# Substitutions in a nanobody directed at the PilZ domain of aq_1583

The target was the PilZ domain of the uncharacterized protein aq_1583 from Aquifex aeolicus.

Target sequence: RRRTVRVEPDPANPVVVELKVDSYSIKTKAKDISETGVGVILEKDKPESAEVIDIIQKNPNSWFDLYVHLPKHGTAHAKGRVRNLSIEEEGIYIRIGFEAEYSKEDREKVRRYVFE

Starting nanobody, numbered sequentially along the chain: QVQLVESGGGLVQPGGSLRLSCAASGFTISDYYMTWVRQAPGKGPEWIAVIFSDIGIIRTDSTKGRFTISRDNAKNTLYLQMTSLKPEDTALYYCAKSEGFMGPFDYRGPGTQVTVSS

In silico complex, binder last:
């Protein structure tokens, strides 16, 4: 299965992503989103960013909860797993892949946001 | 005994390329965070790139995609591929080992000098 369409949310209508990693709950804005995943930025100067990155790196096969708040399309919940990390000018970019079989209702919200 | 030895530096013209190597002994590099850091004269250390797990090849974008970290686990060696080099890349480049992503370095190598000049 291939995913080829990534959307960068309008800054005026951000997609807010809530990451639940171990005991941490972090809200951030999506840099990009597709049917299969979401990219977010963590601030590199915050100690909690370093802690979350360490947990992810030492548990690379772990799934964690994501709550994706889509403007005009509601909130989608999915399990996510990190696919890639990079250090960028604005922070630490994390590409998170959604589990393949998260709920049909939640998948439809994401599809409508991405394609509408 | 833990040892890190960098090589591959030198004098290079702007726009050139270099591949730095960091040969490790006394530990297995895939068990730790391995980081490339550079330090120019009179400046603090600048973190370039870190690698730990297969999903966690962490590349800094501060060098605008010009530098790529990699490793060869069979040779226990870390690499930094540098392209499109600029005078501001002139620095001592060293590799370092740590147990945590942002934790203190356990060991660092002596470094290899990169000088980008006409």
């Amino acid at each position: 299965r291939r995913r080829t369409v990534r959307v960068e949310p309008d800054p005026a209508n951000p997609v807010v992503v809530e990451l639940k990693v171990d005991s941490y709950s972090i809200k951030t804005k999506a840099k990009d989103i597709s049917e299969t995943g979401v990219g977010v930025i963590l601030e590199k100067d915050k100690p909690e960013s370093a802690e979350v990155i360490d947990i992810i790196q030492k548990n690379p096969n772990s799934w964690f909860d994501l709550y994706v708040h889509l403007p005009k399309h509601g909130t989608a919940h999915a399990k996510g797993r990190v696919r890639n990390l990079s250090i960028e000018e604005e922070g630490i970019y994390i590409r998170i892949g959604f589990e393949a079989e998260y709920s049909k209702e939640d998948r439809e919200k994401v599809r409508r946001y991405v394609f509408e | 005994q833990v040892q890190l030895v960098e090589s591959g530096g030198g004098l290079v013209q702007p726009g050139g390329s270099l591949r730095l190597s960091c040969a490790a002994s006394g530990f297995t590099i895939s068990d730790y965070y391995m980081t490339w850091v550079r330090q120019a004269p009179g400046k603090g250390p600048e973190w370039i790139a870190v690698i730990f797990s297969d999903i966690g090849i962490i590349r800094t974008d501060s060098t605008k995609g010009r530098f790529t970290i990699s490793r060869d686990n069979a040779k226990n060696t870390l690499y930094l591929q540098m392209t499109s080099l600029k005078p501001e890349d002139t620095a001592l480049y060293y590799c370092a080992k740590s147990e945590g992503f942002m934790g203190p370095f356990d060991y660092r190598g002596p470094g290899t000098q990169v000088t980008v000049s006409s």

All structures and effects on binding were computed, and none was tested by experiment.

1. The first step combined Gly56→Pro/Ile58→Glu/Met102→Phe and was predicted to improve binding greatly. In CDR3, Met102 had made no lasting contact, whereas Phe102 lay against target Lys44, Ala50 and Ile92, whose aliphatic surfaces plausibly suit an aromatic ring. In CDR2, Pro56 gave up a backbone hydrogen bond to target Gln57 and only grazed Leu85, while Glu58 exchanged packing against target Leu85 and Ile87 for a main-chain hydrogen bond with Ile87. Binder Arg59 and Thr60 also came to rest on this target strand. The gain could not be assigned to any one substitution, and all three were carried forward.

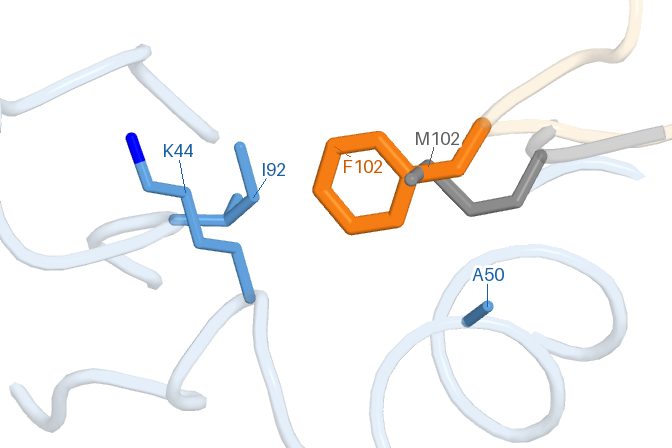
Met102→Phe beside target Lys44, Ala50 and Ile92, with the old side chain in gray, the new one in orange and target residues in blue. Only one of the repeated predictions is pictured each time, with dashes for its possible hydrogen bonds; the text follows the consensus of the predictions, so the two can differ.

2. Ile57→Met/Glu58→Tyr, in CDR2, was computed to be strongly unfavorable relative to the best design so far. Ile57 had nestled against target Gln57, Leu85, Ser86 and Ile87, next to the main-chain bond between binder Glu58 and target Ile87. The variant could not be placed reliably on the target. A flexible methionine and a bulky tyrosine may have disturbed the fit along the strand, and neither was kept.

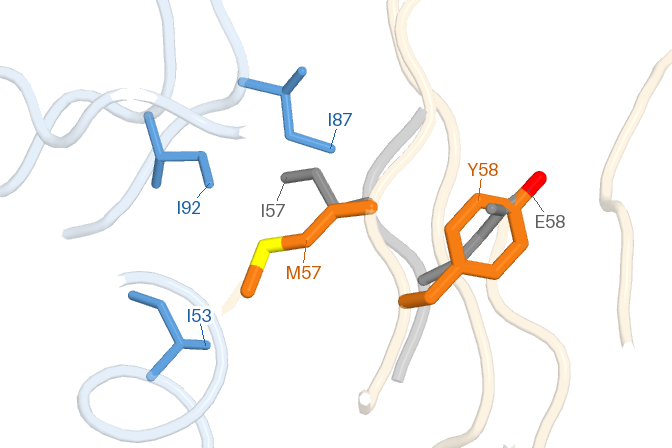
Ile57→Met/Glu58→Tyr near target Ile53, Ile87 and Ile92, with the earlier binder superimposed on the new pose.

3. With Ile55→Gly/Pro56→Gly/Ile57→Met, the nanobody was predicted to bind far worse, and the set was discarded. Ile55 had contacted target Pro60 and Leu85 and formed a backbone hydrogen bond to Gln57. No dependable complex emerged, but consecutive glycines would be expected to remove nonpolar surface and loosen CDR2, compounding any cost of replacing Ile57.

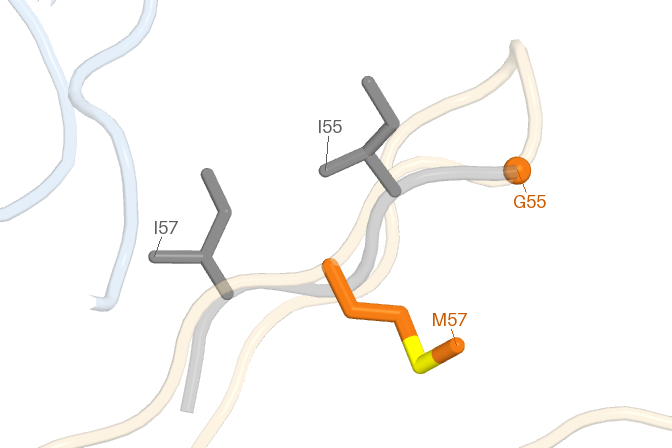
Ile55→Gly/Ile57→Met, with the earlier binder superimposed on the new pose.

4. The CDR2 substitution Arg59→Lys was predicted to impair binding severely. Arginine had rested on target Ile87, whereas lysine only brushed Ser86 and Ile87. In the adjoining framework, Thr60 lost its contact with target Ser86, and Asp61 lost its hydrogen bond to the backbone of target Glu89 and lay near the like charge of Glu88 instead. Because the positive charge was conserved, the reach and flat guanidinium group of arginine probably mattered, and Arg59 was retained.

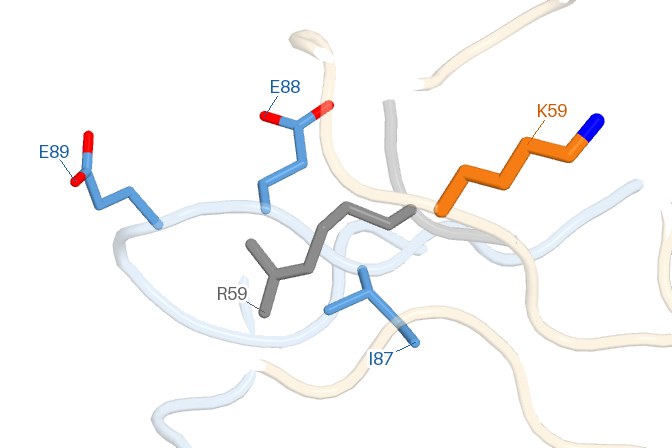
Arg59→Lys beside target Ile87, Glu88 and Glu89.

5. Tyr33→Lys/Ile57→Tyr was computed to be highly unfavorable and was not adopted. Tyr33, in CDR1, had hydrogen-bonded to Asp54 on the target helix. Although lysine could in principle pair with that aspartate, the variant had no well-defined binding mode. Loss of the tyrosine bond or crowding of the target strand by a ring at binder position 57 could each have contributed.

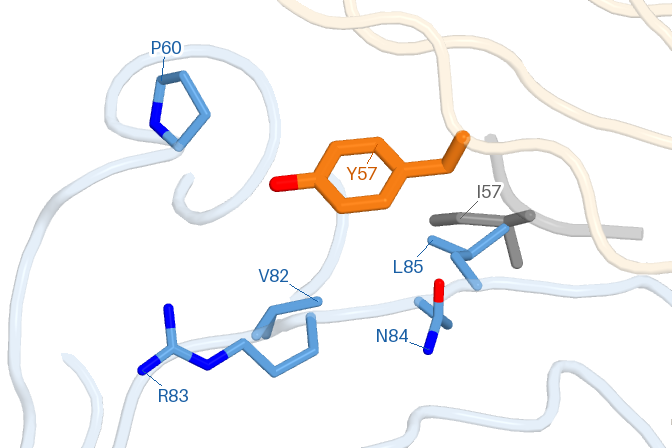
Ile57→Tyr near target Pro60, Val82, Arg83, Asn84 and Leu85, with the earlier binder overlaid on the new pose.

6. The variant carrying Ile55→Val/Phe102→Asp was predicted to bind much worse than the best design so far, which stayed unchanged. Its position on the target was uncertain. Valine shortened a side chain that had touched target Pro60 and Leu85, while aspartate put a charge in place of the ring beside target Ala50 and Ile92. The latter was chemically more drastic, but this step did not separate the two.

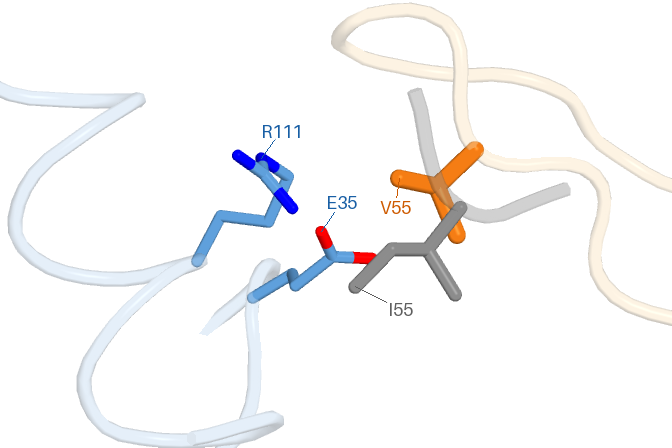
Ile55→Val near target Glu35 and Arg111, with the earlier binder overlaid on the new pose.

7. Tyr33→His/Ile55→Tyr was predicted to impair binding greatly, and the pair was set aside. With no trustworthy arrangement of the complex, any explanation rested on the old contacts. Histidine may have been too short to reach target Asp54, and tyrosine too large for the space beside target Pro60 and Leu85.

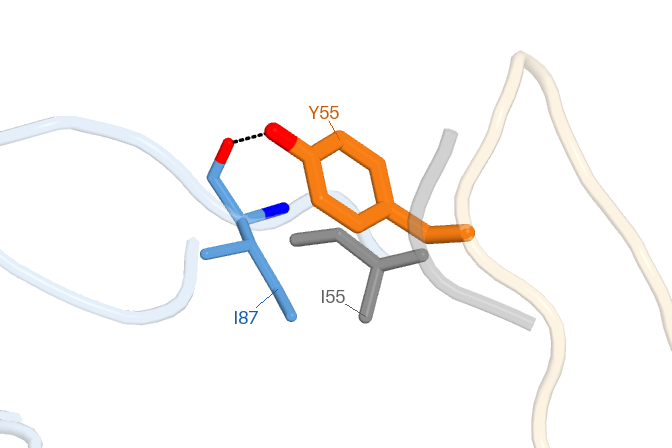
Ile55→Tyr near target Ile87, with the earlier binder superimposed on the new pose.

8. The next step, Pro56→Gly/Phe102→Leu, was computed to be very unfavorable and yielded no reliable complex. Pro56 had hardly met the target, so any contribution it made probably lay in shaping CDR2. Leucine preserved hydrophobicity at position 102 but may have covered target Lys44, Ala50 and Ile92 less well than a broad ring. Neither substitution was carried forward.

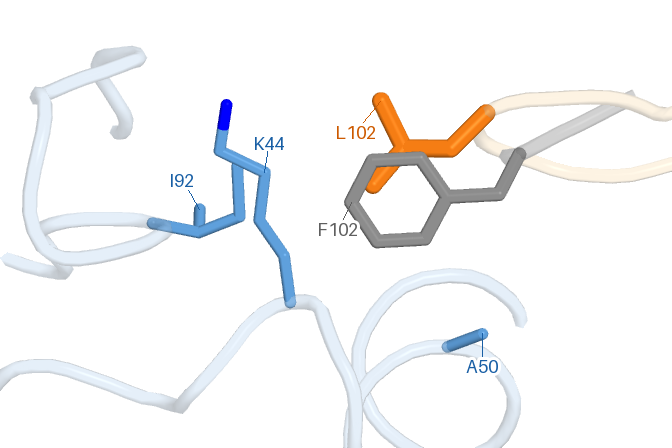
Phe102→Leu beside target Lys44, Ala50 and Ile92.

9. After Phe52→Gln/Arg59→Val, both in CDR2, the nanobody was predicted to bind far worse. Phe52 had lain against Gln57 and Lys58 of the target helix, and Arg59 against Ile87 of the target strand. The variant found no convincing placement, possibly because both supports were weakened together, and it was dropped.

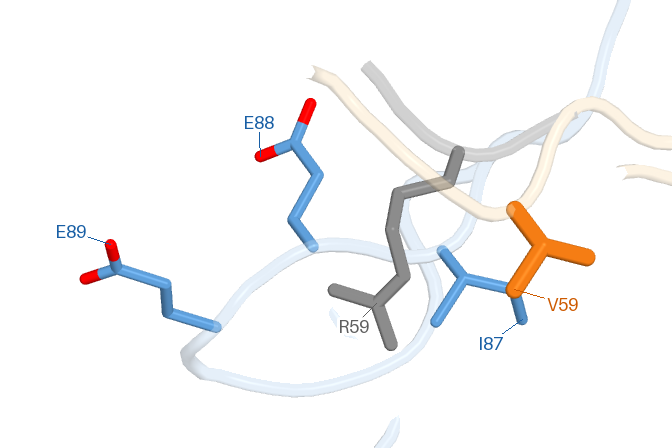
Arg59→Val beside target Ile87, Glu88 and Glu89.

10. Phe52→Glu/Ser53→Asn was computed to be roughly neutral. Both original CDR2 residues had engaged target Gln57, with Ser53 hydrogen-bonding to it. The variant bound in a different orientation in the model, with Glu52 just reaching target Ile87 and Asn53 hydrogen-bonding to that residue's backbone. The result therefore said little about tolerance of these side chains in the original orientation, and the best design so far was retained.

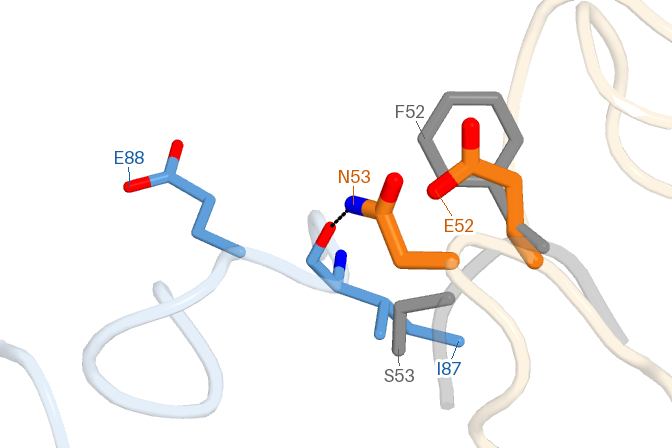
Phe52→Glu/Ser53→Asn near target Ile87 and Glu88, with the earlier binder overlaid on the new pose.

11. Glu58→Asp/Phe101→Leu was predicted to impair binding sharply and was rejected. Glu58 had bonded to target Ile87 through its main chain, and Phe101, in CDR3, had covered target Ile53 and Ile92. Although each substitution preserved charge or hydrophobicity, the complex became poorly defined. Aspartate favors extended strand geometry less than glutamate does, and leucine offers less surface than phenylalanine, so either could have been responsible.

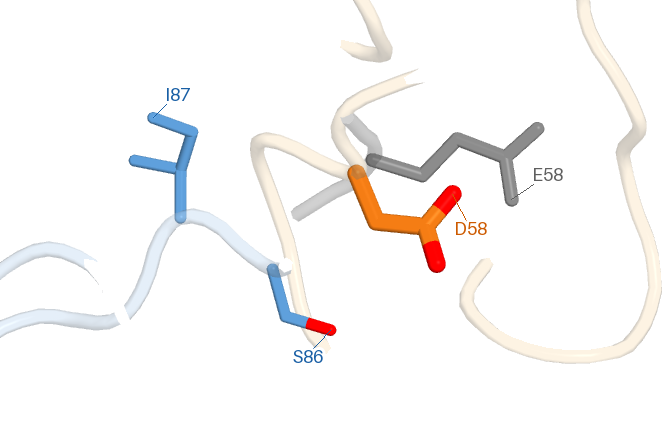
Glu58→Asp beside target Ser86 and Ile87.

12. Ile55→Asn, made alone, was computed to be probably unfavorable. Asparagine kept only a marginal contact with target Gln57, losing the backbone hydrogen bond to it and the packing against target Pro60 and Leu85. A polar amide seemed less suited to this nonpolar patch, and a new salt bridge between binder Arg59 and target Glu89 apparently did not compensate. Ile55 was kept.

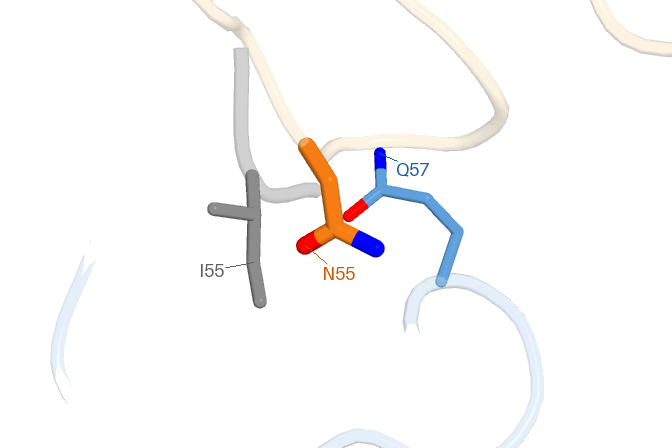
Ile55→Asn near target Gln57, with the earlier binder superimposed on the new pose.

13. With Phe102→Asp alone, the design was predicted to bind far worse and could no longer be positioned with confidence. This substitution was thus sufficient for a loss like that of step 6, leaving the effect of Val55 unknown. Despite the nearby target Lys44, the site appeared to need nonpolar bulk, since a carboxylate would be costly to desolvate against target Ala50 and Ile92. Phe102 remained in place.

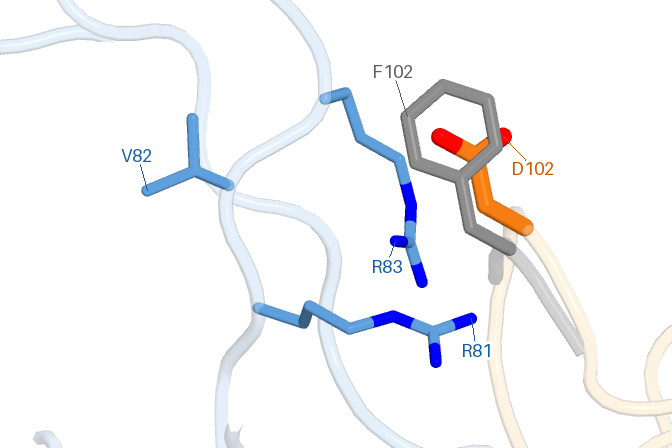
Phe102→Asp near target Arg81, Val82 and Arg83, with the earlier binder overlaid on the new pose.

14. Pro56→Tyr/Ile57→Phe/Glu58→Val was computed to be strongly unfavorable and was not retained. This stretch of CDR2 had run along target Leu85, Ser86 and Ile87. Two added rings may have prevented the close approach needed for main-chain hydrogen bonding, although the modeled complex was too uncertain to show this.

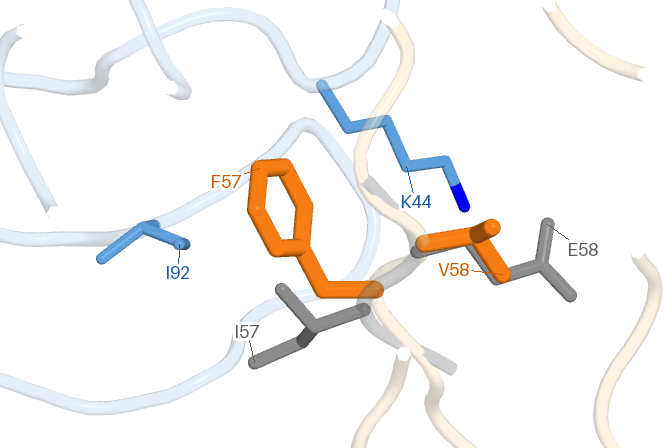
Ile57→Phe/Glu58→Val near target Lys44 and Ile92, with the earlier binder superimposed on the new pose.

15. Asp54→Gly/Glu99→Lys was predicted to improve binding slightly. Binder Asp54, in CDR2, had made no persistent contact, whereas Gly54 hydrogen-bonded through its backbone to target Gln57, including to its main chain. Glycine may have permitted a turn that aspartate disfavored, although binder Ser53 and Ile55 lost packing against target Gln57 and Pro60, respectively. Position 99, in CDR3, had no stable contact before or after, but a longer-range effect of its charge reversal could not be excluded. Both substitutions entered the best design so far.

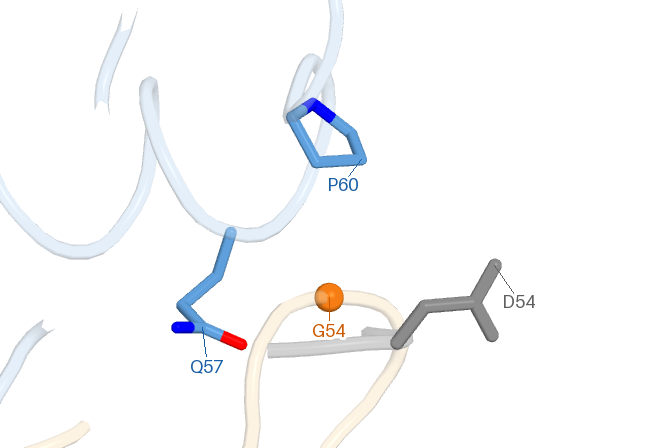
Asp54→Gly beside target Gln57 and Pro60.

16. Against this updated design, the Ile57→Gln/Phe101→Ile variant was predicted to bind much worse. The new glutamine still touched target Leu85 but no longer Ser86 or Ile87. Ile101 kept the contacts with target Ile53 and Ile92 and added Ala50. Elsewhere, binder Tyr33 rearranged its hydrogen bonds and Phe52 parted from target Lys58. The contacts pointed toward lost packing on the strand as a cause, without isolating it, and both substitutions were discarded.

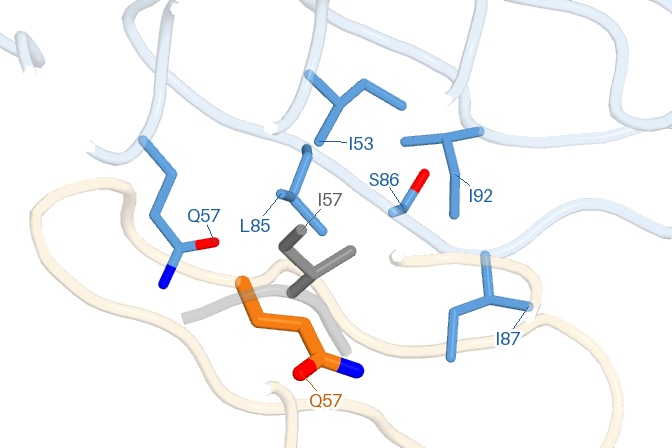
Ile57→Gln among target Ile53, Gln57, Leu85, Ser86, Ile87 and Ile92.

17. Ile29→Leu/Gly100→Arg was computed to be favorable. Gly100, in CDR3, had made no sustained contact, whereas Arg100 formed a salt bridge with Glu51 on the target helix. Binder Ile57 also gained contact with target Ile92, while Phe102 lost contact with target Ile53. Position 29, in CDR1, did not engage the target with either side chain, making the salt bridge the likelier, though unproven, source of the gain. Both were carried forward.

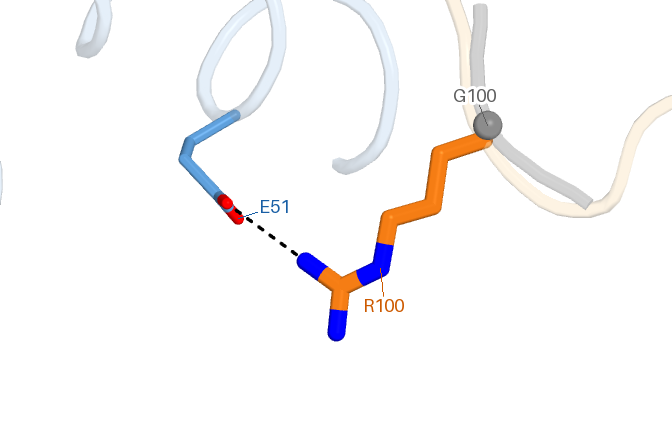
Gly100→Arg beside target Glu51.

18. The CDR2 substitution Pro56→Asn was predicted to improve binding and was adopted. Asparagine, like proline, only skimmed target Leu85, so its own contacts did not explain the result. Binder Arg59 gained a salt bridge with target Glu89, while Ile55 drew away from target Leu85. Releasing the proline constraint may have let the loop settle differently, although the same salt bridge had brought no net gain in step 12.

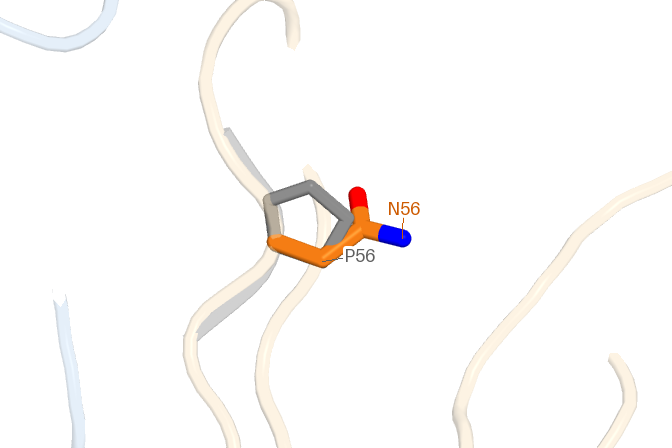
The Pro56→Asn substitution in the binder.

The best design overall carried Ile29→Leu/Asp54→Gly/Gly56→Asn/Ile58→Glu/Glu99→Lys/Gly100→Arg/Met102→Phe. It was predicted to bind far better than the starting nanobody, with a confidently modeled interface.

Final sequence: QVQLVESGGGLVQPGGSLRLSCAASGFTLSDYYMTWVRQAPGKGPEWIAVIFSGINIERTDSTKGRFTISRDNAKNTLYLQMTSLKPEDTALYYCAKSKRFFGPFDYRGPGTQVTVSS

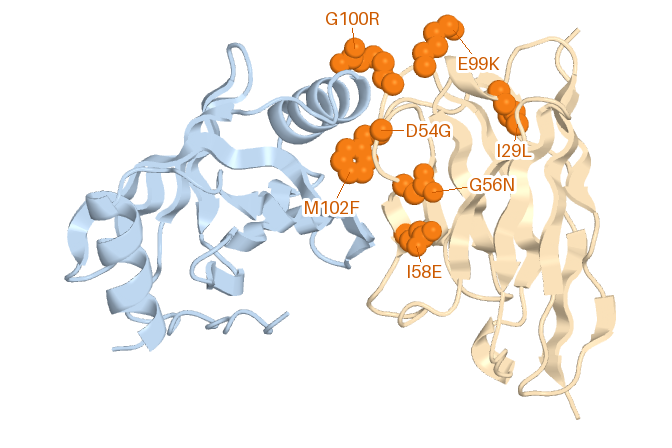
The final complex, with the target in pale blue, the binder in pale orange and side chains that differ from the start as orange spheres.

Taken together, the predictions favor a binder that engages both the target helix from Ala50 to Lys58 and the strand around Leu85 to Ile87. In CDR3, they favor phenylalanines at 101 and 102 over the nonpolar patch of target Ala50, Ile53 and Ile92, with Arg100 reaching target Glu51. Along the strand, they favor a branched hydrophobic Ile57, main-chain bonds from Glu58 and Thr60 to target Ile87, and an arginine at 59 that can both rest on target Ile87 and pair with Glu89. At the helix, binder Tyr33 bonds to target Asp54 and Phe52 meets target Lys58, while a turn of Ser53, Gly54 and nonpolar Ile55 hydrogen-bonds to target Gln57. At binder position 56, asparagine is preferred to proline.

The clearest substitutions to avoid are aspartate at 102 and lysine at 59, and probably asparagine at 55, since each was examined alone. Every variant that replaced binder Tyr33, Ile57, Glu58 or Phe101 was also predicted to bind far worse, but always alongside other substitutions, so the individual requirements at those positions are less certain.